# Tuning an antibody Fv against a HEAT repeat protein

The starting design is an antibody Fv modelled across several helices and adjoining loops of its target, a PBS lyase HEAT domain protein repeat-containing protein from Virgisporangium ochraceum (possibly a single domain of it).

Starting design: VH: QVQLQETGGGLVQPGGSMKISCVTSGFAAGYIVVSWVRQSPGKGLEWVAEIKIKQDGYTTYYAPSVKGRFTVSRDDSQNMVYLQMNNLRAEDTGIYYCAQTGRSSPILAYWGQGTTVTVSS VL: DIVLTQTPLTLPVSPGQRATISCRASQSLVSDFINSLNWYQQKPGQPPKLLVHAASVLFSGVPARFSGSGSGTDFTLTIHPVEPEDFATYYCQQSLEYPLTFGGGTKLEIK

Target: MQQAIATTLGHLADPRAVGLLGRWRTHPQVQVRWSVCLALTPLAADDADALRHLVELTRDPHPPVRDWAYFGLYQTGQDTAQVRHALIAPDR

Predicted starting complex, target first:
Amino acid sequence: MQQAIATTLGHLADPRAVGLLGRWRTHPQVQVRWSVCLALTPLAADDADALRHLVELTRDPHPPVRDWAYFGLYQTGQDTAQVRHALIAPDR
Amino acid sequence: QVQLQETGGGLVQPGGSMKISCVTSGFAAGYIVVSWVRQSPGKGLEWVAEIKIKQDGYTTYYAPSVKGRFTVSRDDSQNMVYLQMNNLRAEDTGIYYCAQTGRSSPILAYWGQGTTVTVSS
Amino acid sequence: DIVLTQTPLTLPVSPGQRATISCRASQSLVSDFINSLNWYQQKPGQPPKLLVHAASVLFSGVPARFSGSGSGTDFTLTIHPVEPEDFATYYCQQSLEYPLTFGGGTKLEIK
Repeated sequence: MQQAIATTLGHLADPRAVGLLGRWRTHPQVQVRWSVCLALTPLAADDADALRHLVELTRDPHPPVRDWAYFGLYQTGQDTAQVRHALIAPDR
Repeated sequence: QVQLQETGGGLVQPGGSMKISCVTSGFAAGYIVVSWVRQSPGKGLEWVAEIKIKQDGYTTYYAPSVKGRFTVSRDDSQNMVYLQMNNLRAEDTGIYYCAQTGRSSPILAYWGQGTTVTVSS
Repeated sequence: DIVLTQTPLTLPVSPGQRATISCRASQSLVSDFINSLNWYQQKPGQPPKLLVHAASVLFSGVPARFSGSGSGTDFTLTIHPVEPEDFATYYCQQSLEYPLTFGGGTKLEIK
């Protein structure tokens, strides 16, 4: 259920979802966490908290979640010190 | 978003050499893992090589079919990834794609348009 | 090397119907609870496009009529309903270990 909700929120690209998605970035289910990455990606160009949540997800213990977070950062085009730091850090 | 474009393909004789390039552009061009994948006419896809980013030691990987003959390299100052192909054979003929590969697992997420390499006498 | 066998080689379907494409791996693709099996679509004259990763996760922008399923050695890509733009060749690919390997492809054709 929570995976389906995250997927739907990503399709809607509604900035009001950033708080919920941020709380789910540490969800115990991998499937929910990668759906959160997908949902945050369209929001992160215009929402600093969404971008911060994606940056935090680059440190996820699970490789596919990290990859979705990296892809989200690449797609947003945000050239900030925060994003550069996340990209140059050693992969977990 | 990072963009990828292959250049340098063409006709080459068996036993010859050719260097093809992947031009990367966009914000994160120096931070992407790149793979080369080829597709021969009438055949499927074959992963050829991969190069990691500087922060991951520029580590390289090769398919057994090309190991020892092909060398992948990169020049981050020019946003270029290269595939040096030596001792070319007819079976190396195909369309060569560069693809953005996942940093943490080898998912081939975004692909260039391809460049054709023809090895023929 | 991990061998991926796709069936069928060619799959004729009519728009609106269900298409089911199979990929079988020569060894289990499960590591740490994730199936390292990806699906790609390729139309003539175009590069492949990622559709599905980790057996079941749709890539960004992929329509919900696509779904991936399966685990271990047996995987399925399902398209329902098939739309005119879905006629293409589909490849599975394993990302568990080097060398990365692809299936032979399944051509989805209009019936």

Every structure and outcome described here is a computer prediction, not a measurement. Numbering is sequential along each chain; binder residues are marked VH or VL, and all others belong to the target.

CDR-H1 lies against Tyr74 and the nearby Leu87 and Ile88. CDR-H3 hydrogen-bonds to Asp67 and covers Tyr70 and Phe71, while VL rests on Trp34, Pro64 and Trp68. This design is the first incumbent, the best so far, on which the next mutations are made.

## Design 1

What does VH Phe27Ser do in CDR-H1? It roughly matches the incumbent in silico and is not kept. The phenylalanine lies along Gly77 to Asp79 and reaches Val83 and Leu87. Serine gives up that packing for a hydrogen bond to the Gly77 backbone, suggesting that a polar contact can compensate here.

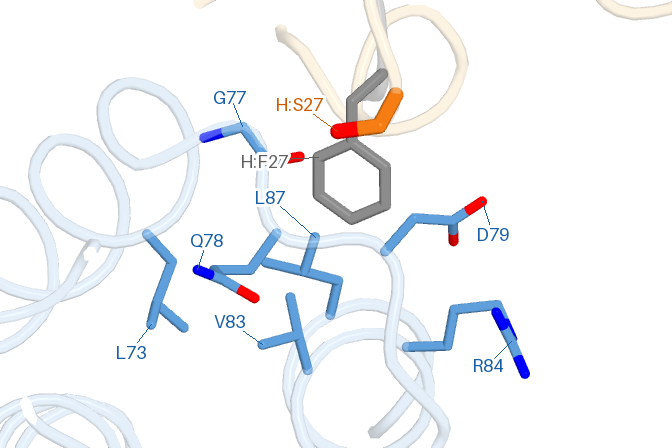
VH Phe27Ser near Gly77, Val83 and Leu87, with the old side chain gray, the new one orange and target residues blue. Each close-up shows one of several predicted models, with close polar atoms joined by dashes; some don't hold up in repeat predictions, and the text doesn't count them.

## Design 2

How does VH Ala28Tyr + VH Gln55Val fare? The pair outperforms the incumbent in silico and is carried forward.

Where alanine meets only Tyr74, tyrosine also reaches Gln78, Asp79, Val83 and Leu87 and hydrogen-bonds to the Gln78 and Thr80 backbones. VH Phe27 meanwhile loses Val83 and Leu87. In CDR-H2, valine extends the Ile88 contact to Ala89 and Pro90, a nonpolar stretch that plausibly suits it. Either mutation could supply the gain.

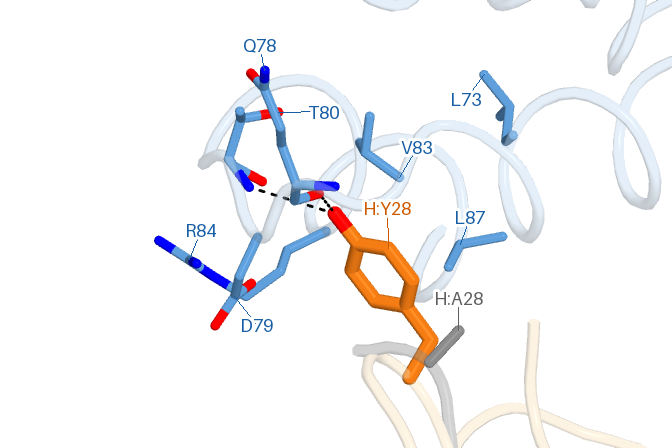
VH Ala28Tyr beside Gln78, Thr80, Val83 and Leu87.

## Design 3

What follows from VH Tyr28Gln + VH Gly102Thr + VL Val57Thr? This design outperforms the incumbent in silico and replaces it.

Glutamine surrenders the tyrosine's broad contacts and only grazes Asp79. In CDR-H3, threonine settles against Asp67 and Trp68, where glycine offers almost nothing. In CDR-L2, VL Thr57 loses valine's contact with Trp68 but stays on Trp34 and hydrogen-bonds to it and Gln3. VH Arg103 also trades bonds to Asp67 and Leu87 for one to Tyr70. The threonines may outweigh the lost ring, though no mutation is tested alone.

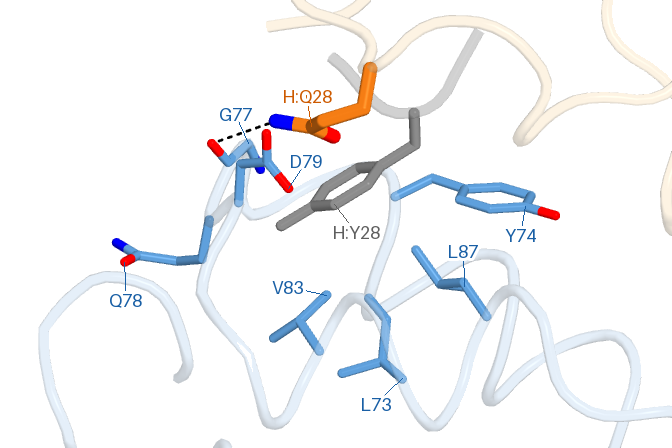
VH Tyr28Gln with Tyr74, Gln78, Asp79 and Leu87.

## Design 4

Where does VH Thr102Asp + VH Ser105Thr + VH Tyr110Met lead? It underperforms badly in silico, and the incumbent stays.

No reliable binding arrangement emerges, so only the old CDR-H3 contacts offer clues. VH Thr102 and VH Ser105 both meet Asp67, and VH Tyr110 leans on Phe71 and Gln75. A new carboxylate beside Asp67 could be repelled, and methionine may fit Phe71 less well than a ring.

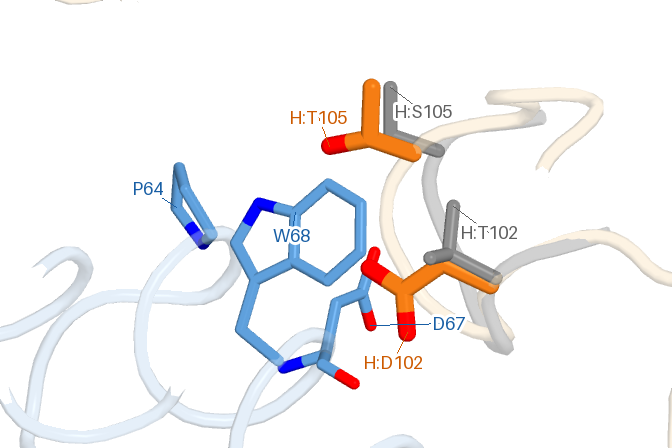
VH Thr102Asp + VH Ser105Thr laid onto the earlier design's pose, near Pro64, Asp67 and Trp68.

## Design 5

What about VH Val55Gln + VL Ile34Leu? The pair underperforms in silico and is dropped. Glutamine keeps Ile88 but misses Pro90, while leucine in CDR-L1 keeps Trp34 but misses Pro64. VH Phe27 also leaves Tyr74. Thinner packing at any of these places could account for the decline.

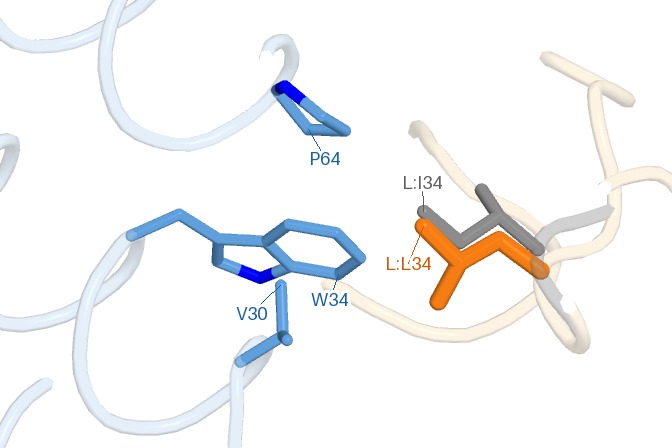
VL Ile34Leu near Val30, Trp34 and Pro64.

## Design 6

How does the Fv respond to VH Arg103Pro + VH Ser105Phe + VL Ser60Asp? It underperforms by a wide margin in silico, so none is kept.

The complex cannot be modelled with confidence. In the incumbent, VH Arg103 hydrogen-bonds to Tyr70 and the Ala89 backbone and lies against Asp91. Proline cannot do the same and may distort CDR-H3, while phenylalanine adds bulk where the loop's backbone holds Asp67. VL Ser60, in CDR-L2, only brushes His11 and Leu38 before mutation.

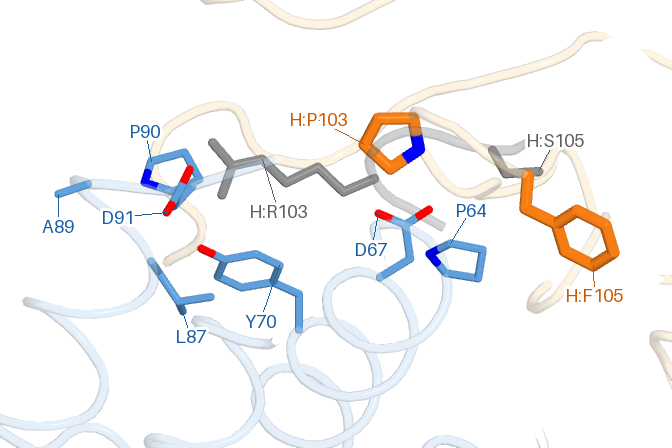
VH Arg103Pro + VH Ser105Phe with Asp67, Tyr70, Ala89 and Asp91.

## Design 7

What happens with VH Phe27Arg? It outperforms in silico and becomes the incumbent.

By now the phenylalanine rests only on Tyr74. Arginine preserves that contact, adds Gly77, and hydrogen-bonds to the backbones of Leu73, Tyr74 and Gln78. A helix ends here, and its exposed carbonyls probably suit a positively charged donor. The gain comes even though VH Arg103 loses its bond to Tyr70.

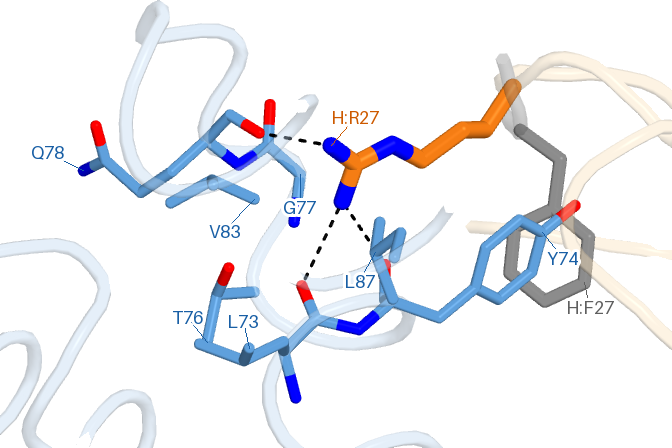
VH Phe27Arg beside Leu73, Tyr74, Gly77 and Gln78.

## Design 8

How does VH Arg27Thr + VL Ile34Leu + VL Phe59His compare? In silico it underperforms heavily and is discarded.

Threonine bonds to the Gly77 backbone and touches Asp79, but reproduces none of arginine's bonds. Histidine in CDR-L2 retains Trp68 and Phe71 while losing Leu38. Leucine this time keeps both Trp34 and Pro64, which makes the other mutations likelier causes.

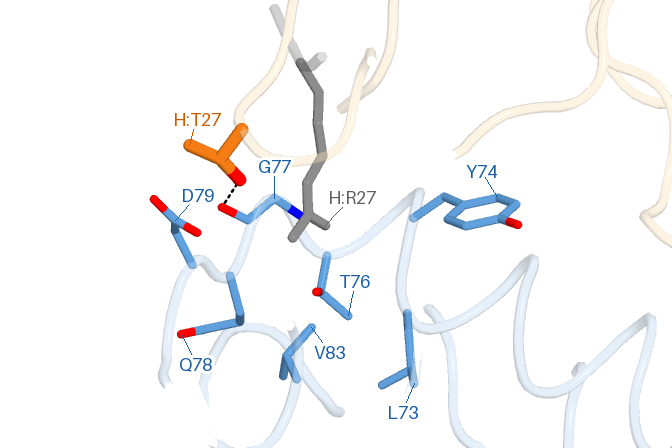
VH Arg27Thr near Leu73, Tyr74, Gly77 and Asp79.

## Design 9

What does VL Ser60Asp do alone? It sharply underperforms the incumbent in silico and is rejected.

Serine scarcely reaches Leu38, and aspartate finds no stable partner. Across the interface, VH Arg27 loses its bond to Leu73. These contacts do not readily explain so large a drop, though the added negative charge may matter.

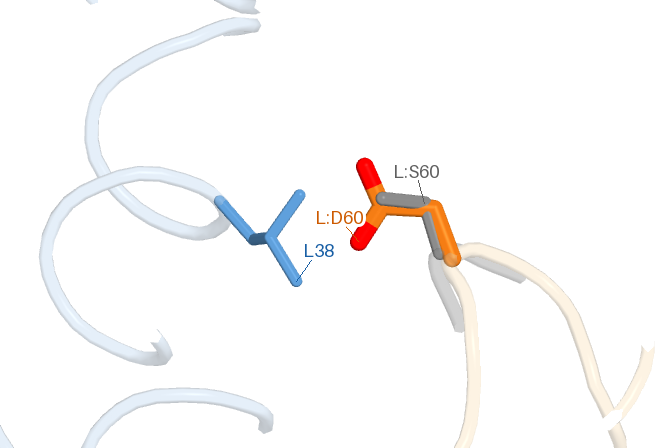
VL Ser60Asp with Leu38.

## Design 10

What comes of VH Val55Thr + VH Tyr110Phe + VL Ser60Asp? The combination underperforms greatly in silico, leaving the incumbent in place.

Threonine gains a bond to the Ile88 backbone but loses Ala89, and phenylalanine preserves the packing against Phe71 and Gln75. The bond from VH Arg27 to Leu73 disappears again. VL Ser60Asp is damaging by itself, so its companions cannot be judged.

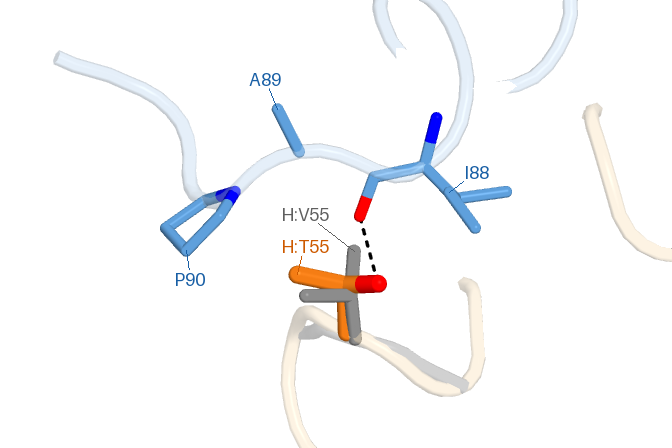
VH Val55Thr beside Ile88, Ala89 and Pro90.

## Design 11

Where does VH Arg27Phe + VH Ser105Glu + VL Phe59Ala land? It underperforms severely in silico and is set aside.

Phenylalanine touches Asp79 and Leu87 but cannot donate arginine's hydrogen bonds. Alanine abandons the hydrophobic patch of Leu38, Trp68 and Phe71. Glutamate keeps the backbone bond to Asp67 while bringing a like charge near it. Each could contribute.

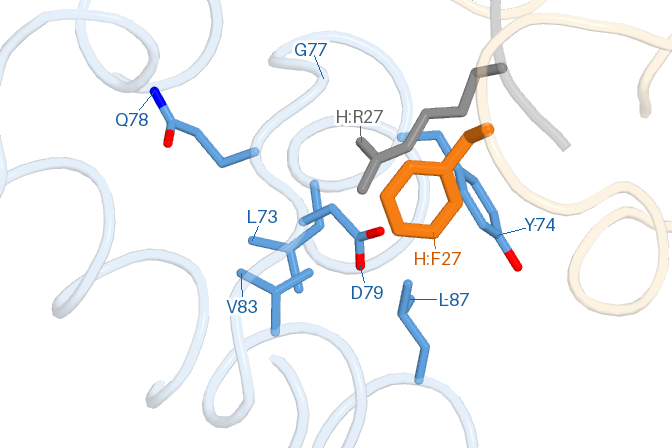
VH Arg27Phe with Tyr74, Asp79 and Leu87.

## Design 12

And VH Arg27Phe + VH Thr102Ile + VL Ile34Thr? The incumbent stays, as this design underperforms by a long way in silico.

Phenylalanine packs widely, from Leu73 to Leu87, and isoleucine adds Phe71 to its Asp67 and Trp68 contacts. However, arginine's bonds are gone and VL Thr34 misses Pro64. The extra nonpolar contact apparently does not make up for those losses.

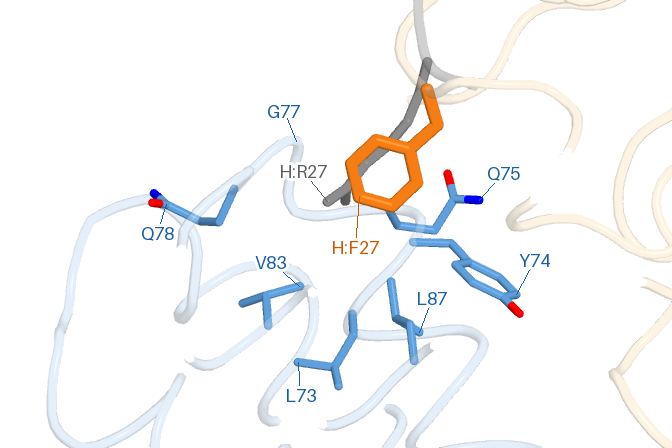
VH Arg27Phe among Leu73, Tyr74, Gly77, Gln78 and Leu87.

## Design 13

What is the effect of VH Ser105Arg + VL His53Trp? The pair underperforms steeply in silico and is not retained.

Arginine keeps the backbone bond to Asp67 and adds Pro64. Tryptophan, at a framework position, reaches Leu38 but lacks histidine's hydrogen bond to Trp68. VH Arg27 loses its bonds to Leu73 and Gln78, hinting that the added bulk shifts the whole Fv.

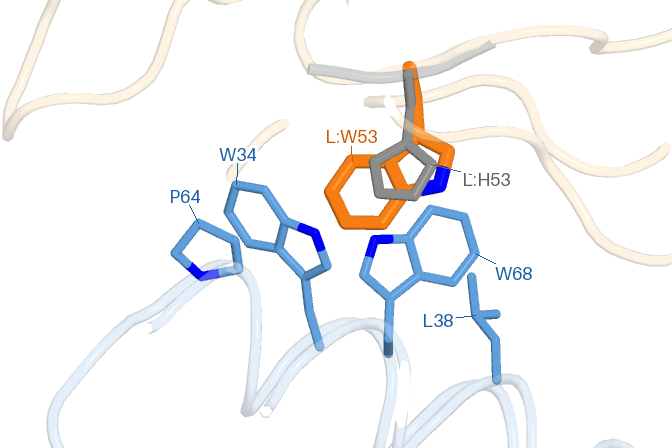
VL His53Trp near Trp34, Leu38, Pro64 and Trp68.

## Design 14

How does VH Ile32Val + VH Ile53Val turn out? It underperforms strongly in silico, and both isoleucines stay.

VH Val32 still meets Tyr74, and VH Val53 in CDR-H2 loses only a faint touch on Leu87. Yet VH Arg27 lets go of Leu73 and Tyr74, while VH Gln28 gains contacts nearby. The isoleucines may therefore support the loop shape that positions the arginine.

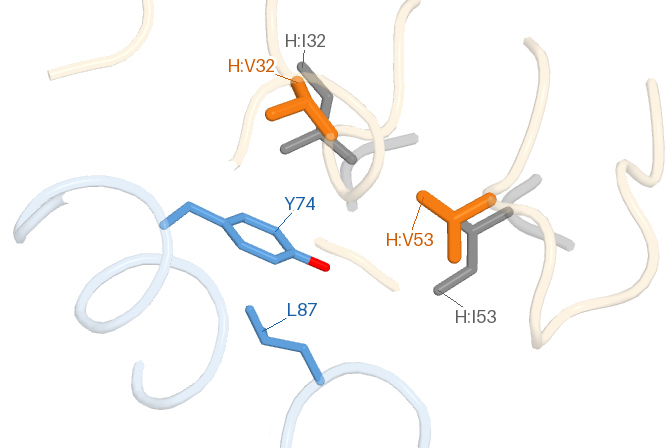
VH Ile32Val + VH Ile53Val with Tyr74 and Leu87.

## Design 15

What does VL Ser60Thr bring? It runs about level in silico, so the incumbent is unchanged. Like serine, threonine only skims Leu38, and it also grazes His11. This edge position seems to tolerate a small neutral side chain far better than aspartate.

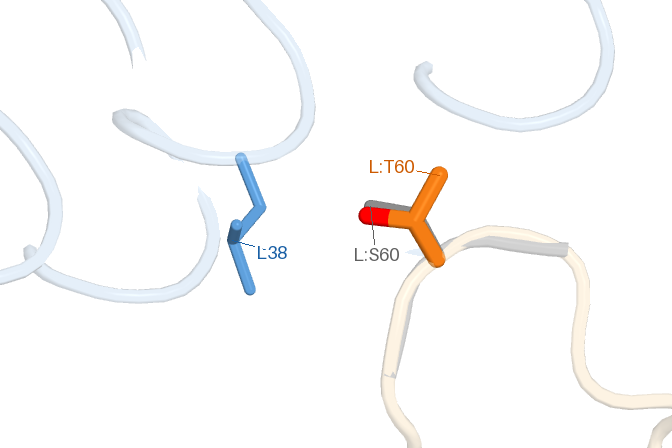
VL Ser60Thr with Leu38.

## What the target wants

Design 7 is the best overall and far outperforms the start in silico. It carries VH Phe27Arg + VH Ala28Gln + VH Gln55Val + VH Gly102Thr + VL Val57Thr.

Final design: VH: QVQLQETGGGLVQPGGSMKISCVTSGRQAGYIVVSWVRQSPGKGLEWVAEIKIKVDGYTTYYAPSVKGRFTVSRDDSQNMVYLQMNNLRAEDTGIYYCAQTTRSSPILAYWGQGTTVTVSS VL: DIVLTQTPLTLPVSPGQRATISCRASQSLVSDFINSLNWYQQKPGQPPKLLVHAASTLFSGVPARFSGSGSGTDFTLTIHPVEPEDFATYYCQQSLEYPLTFGGGTKLEIK

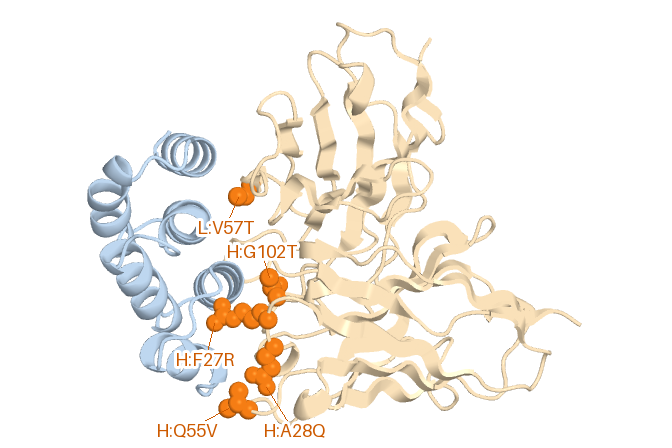
The final complex, with the target pale blue, the binder pale orange and side chains that differ from the start as orange spheres.

The predictions most clearly favor arginine at VH 27, a long donor that reaches the backbone around Tyr74; it is the only gain traced to a single mutation. They also favor a set, tested only in combinations, of nonpolar VH Val55 against Ile88 to Pro90, compact VH Thr102 against Asp67 and Trp68, and hydrogen-bonding VL Thr57 beside Gln3 and Trp34. A large ring at VH 28 appears dispensable.

The modelled interface further uses VH Tyr31 and VH Ile32 on Tyr74, VH Arg103 along Tyr70 and Asp91, and the small VH Ser104 and VH Ser105 at Asp67. VH Tyr110, VL Ile34, VL His53 and VL Phe59 cover the aromatic surface formed by Trp34, Trp68 and Phe71.

The predictions disfavor aspartate at VL 60 and shortening VH Ile32 and VH Ile53 together. With less certainty, because the mutations come in groups, they also argue against acidic or bulky residues facing Asp67, proline at VH 103, tryptophan at VL 53 and smaller side chains at VL 59.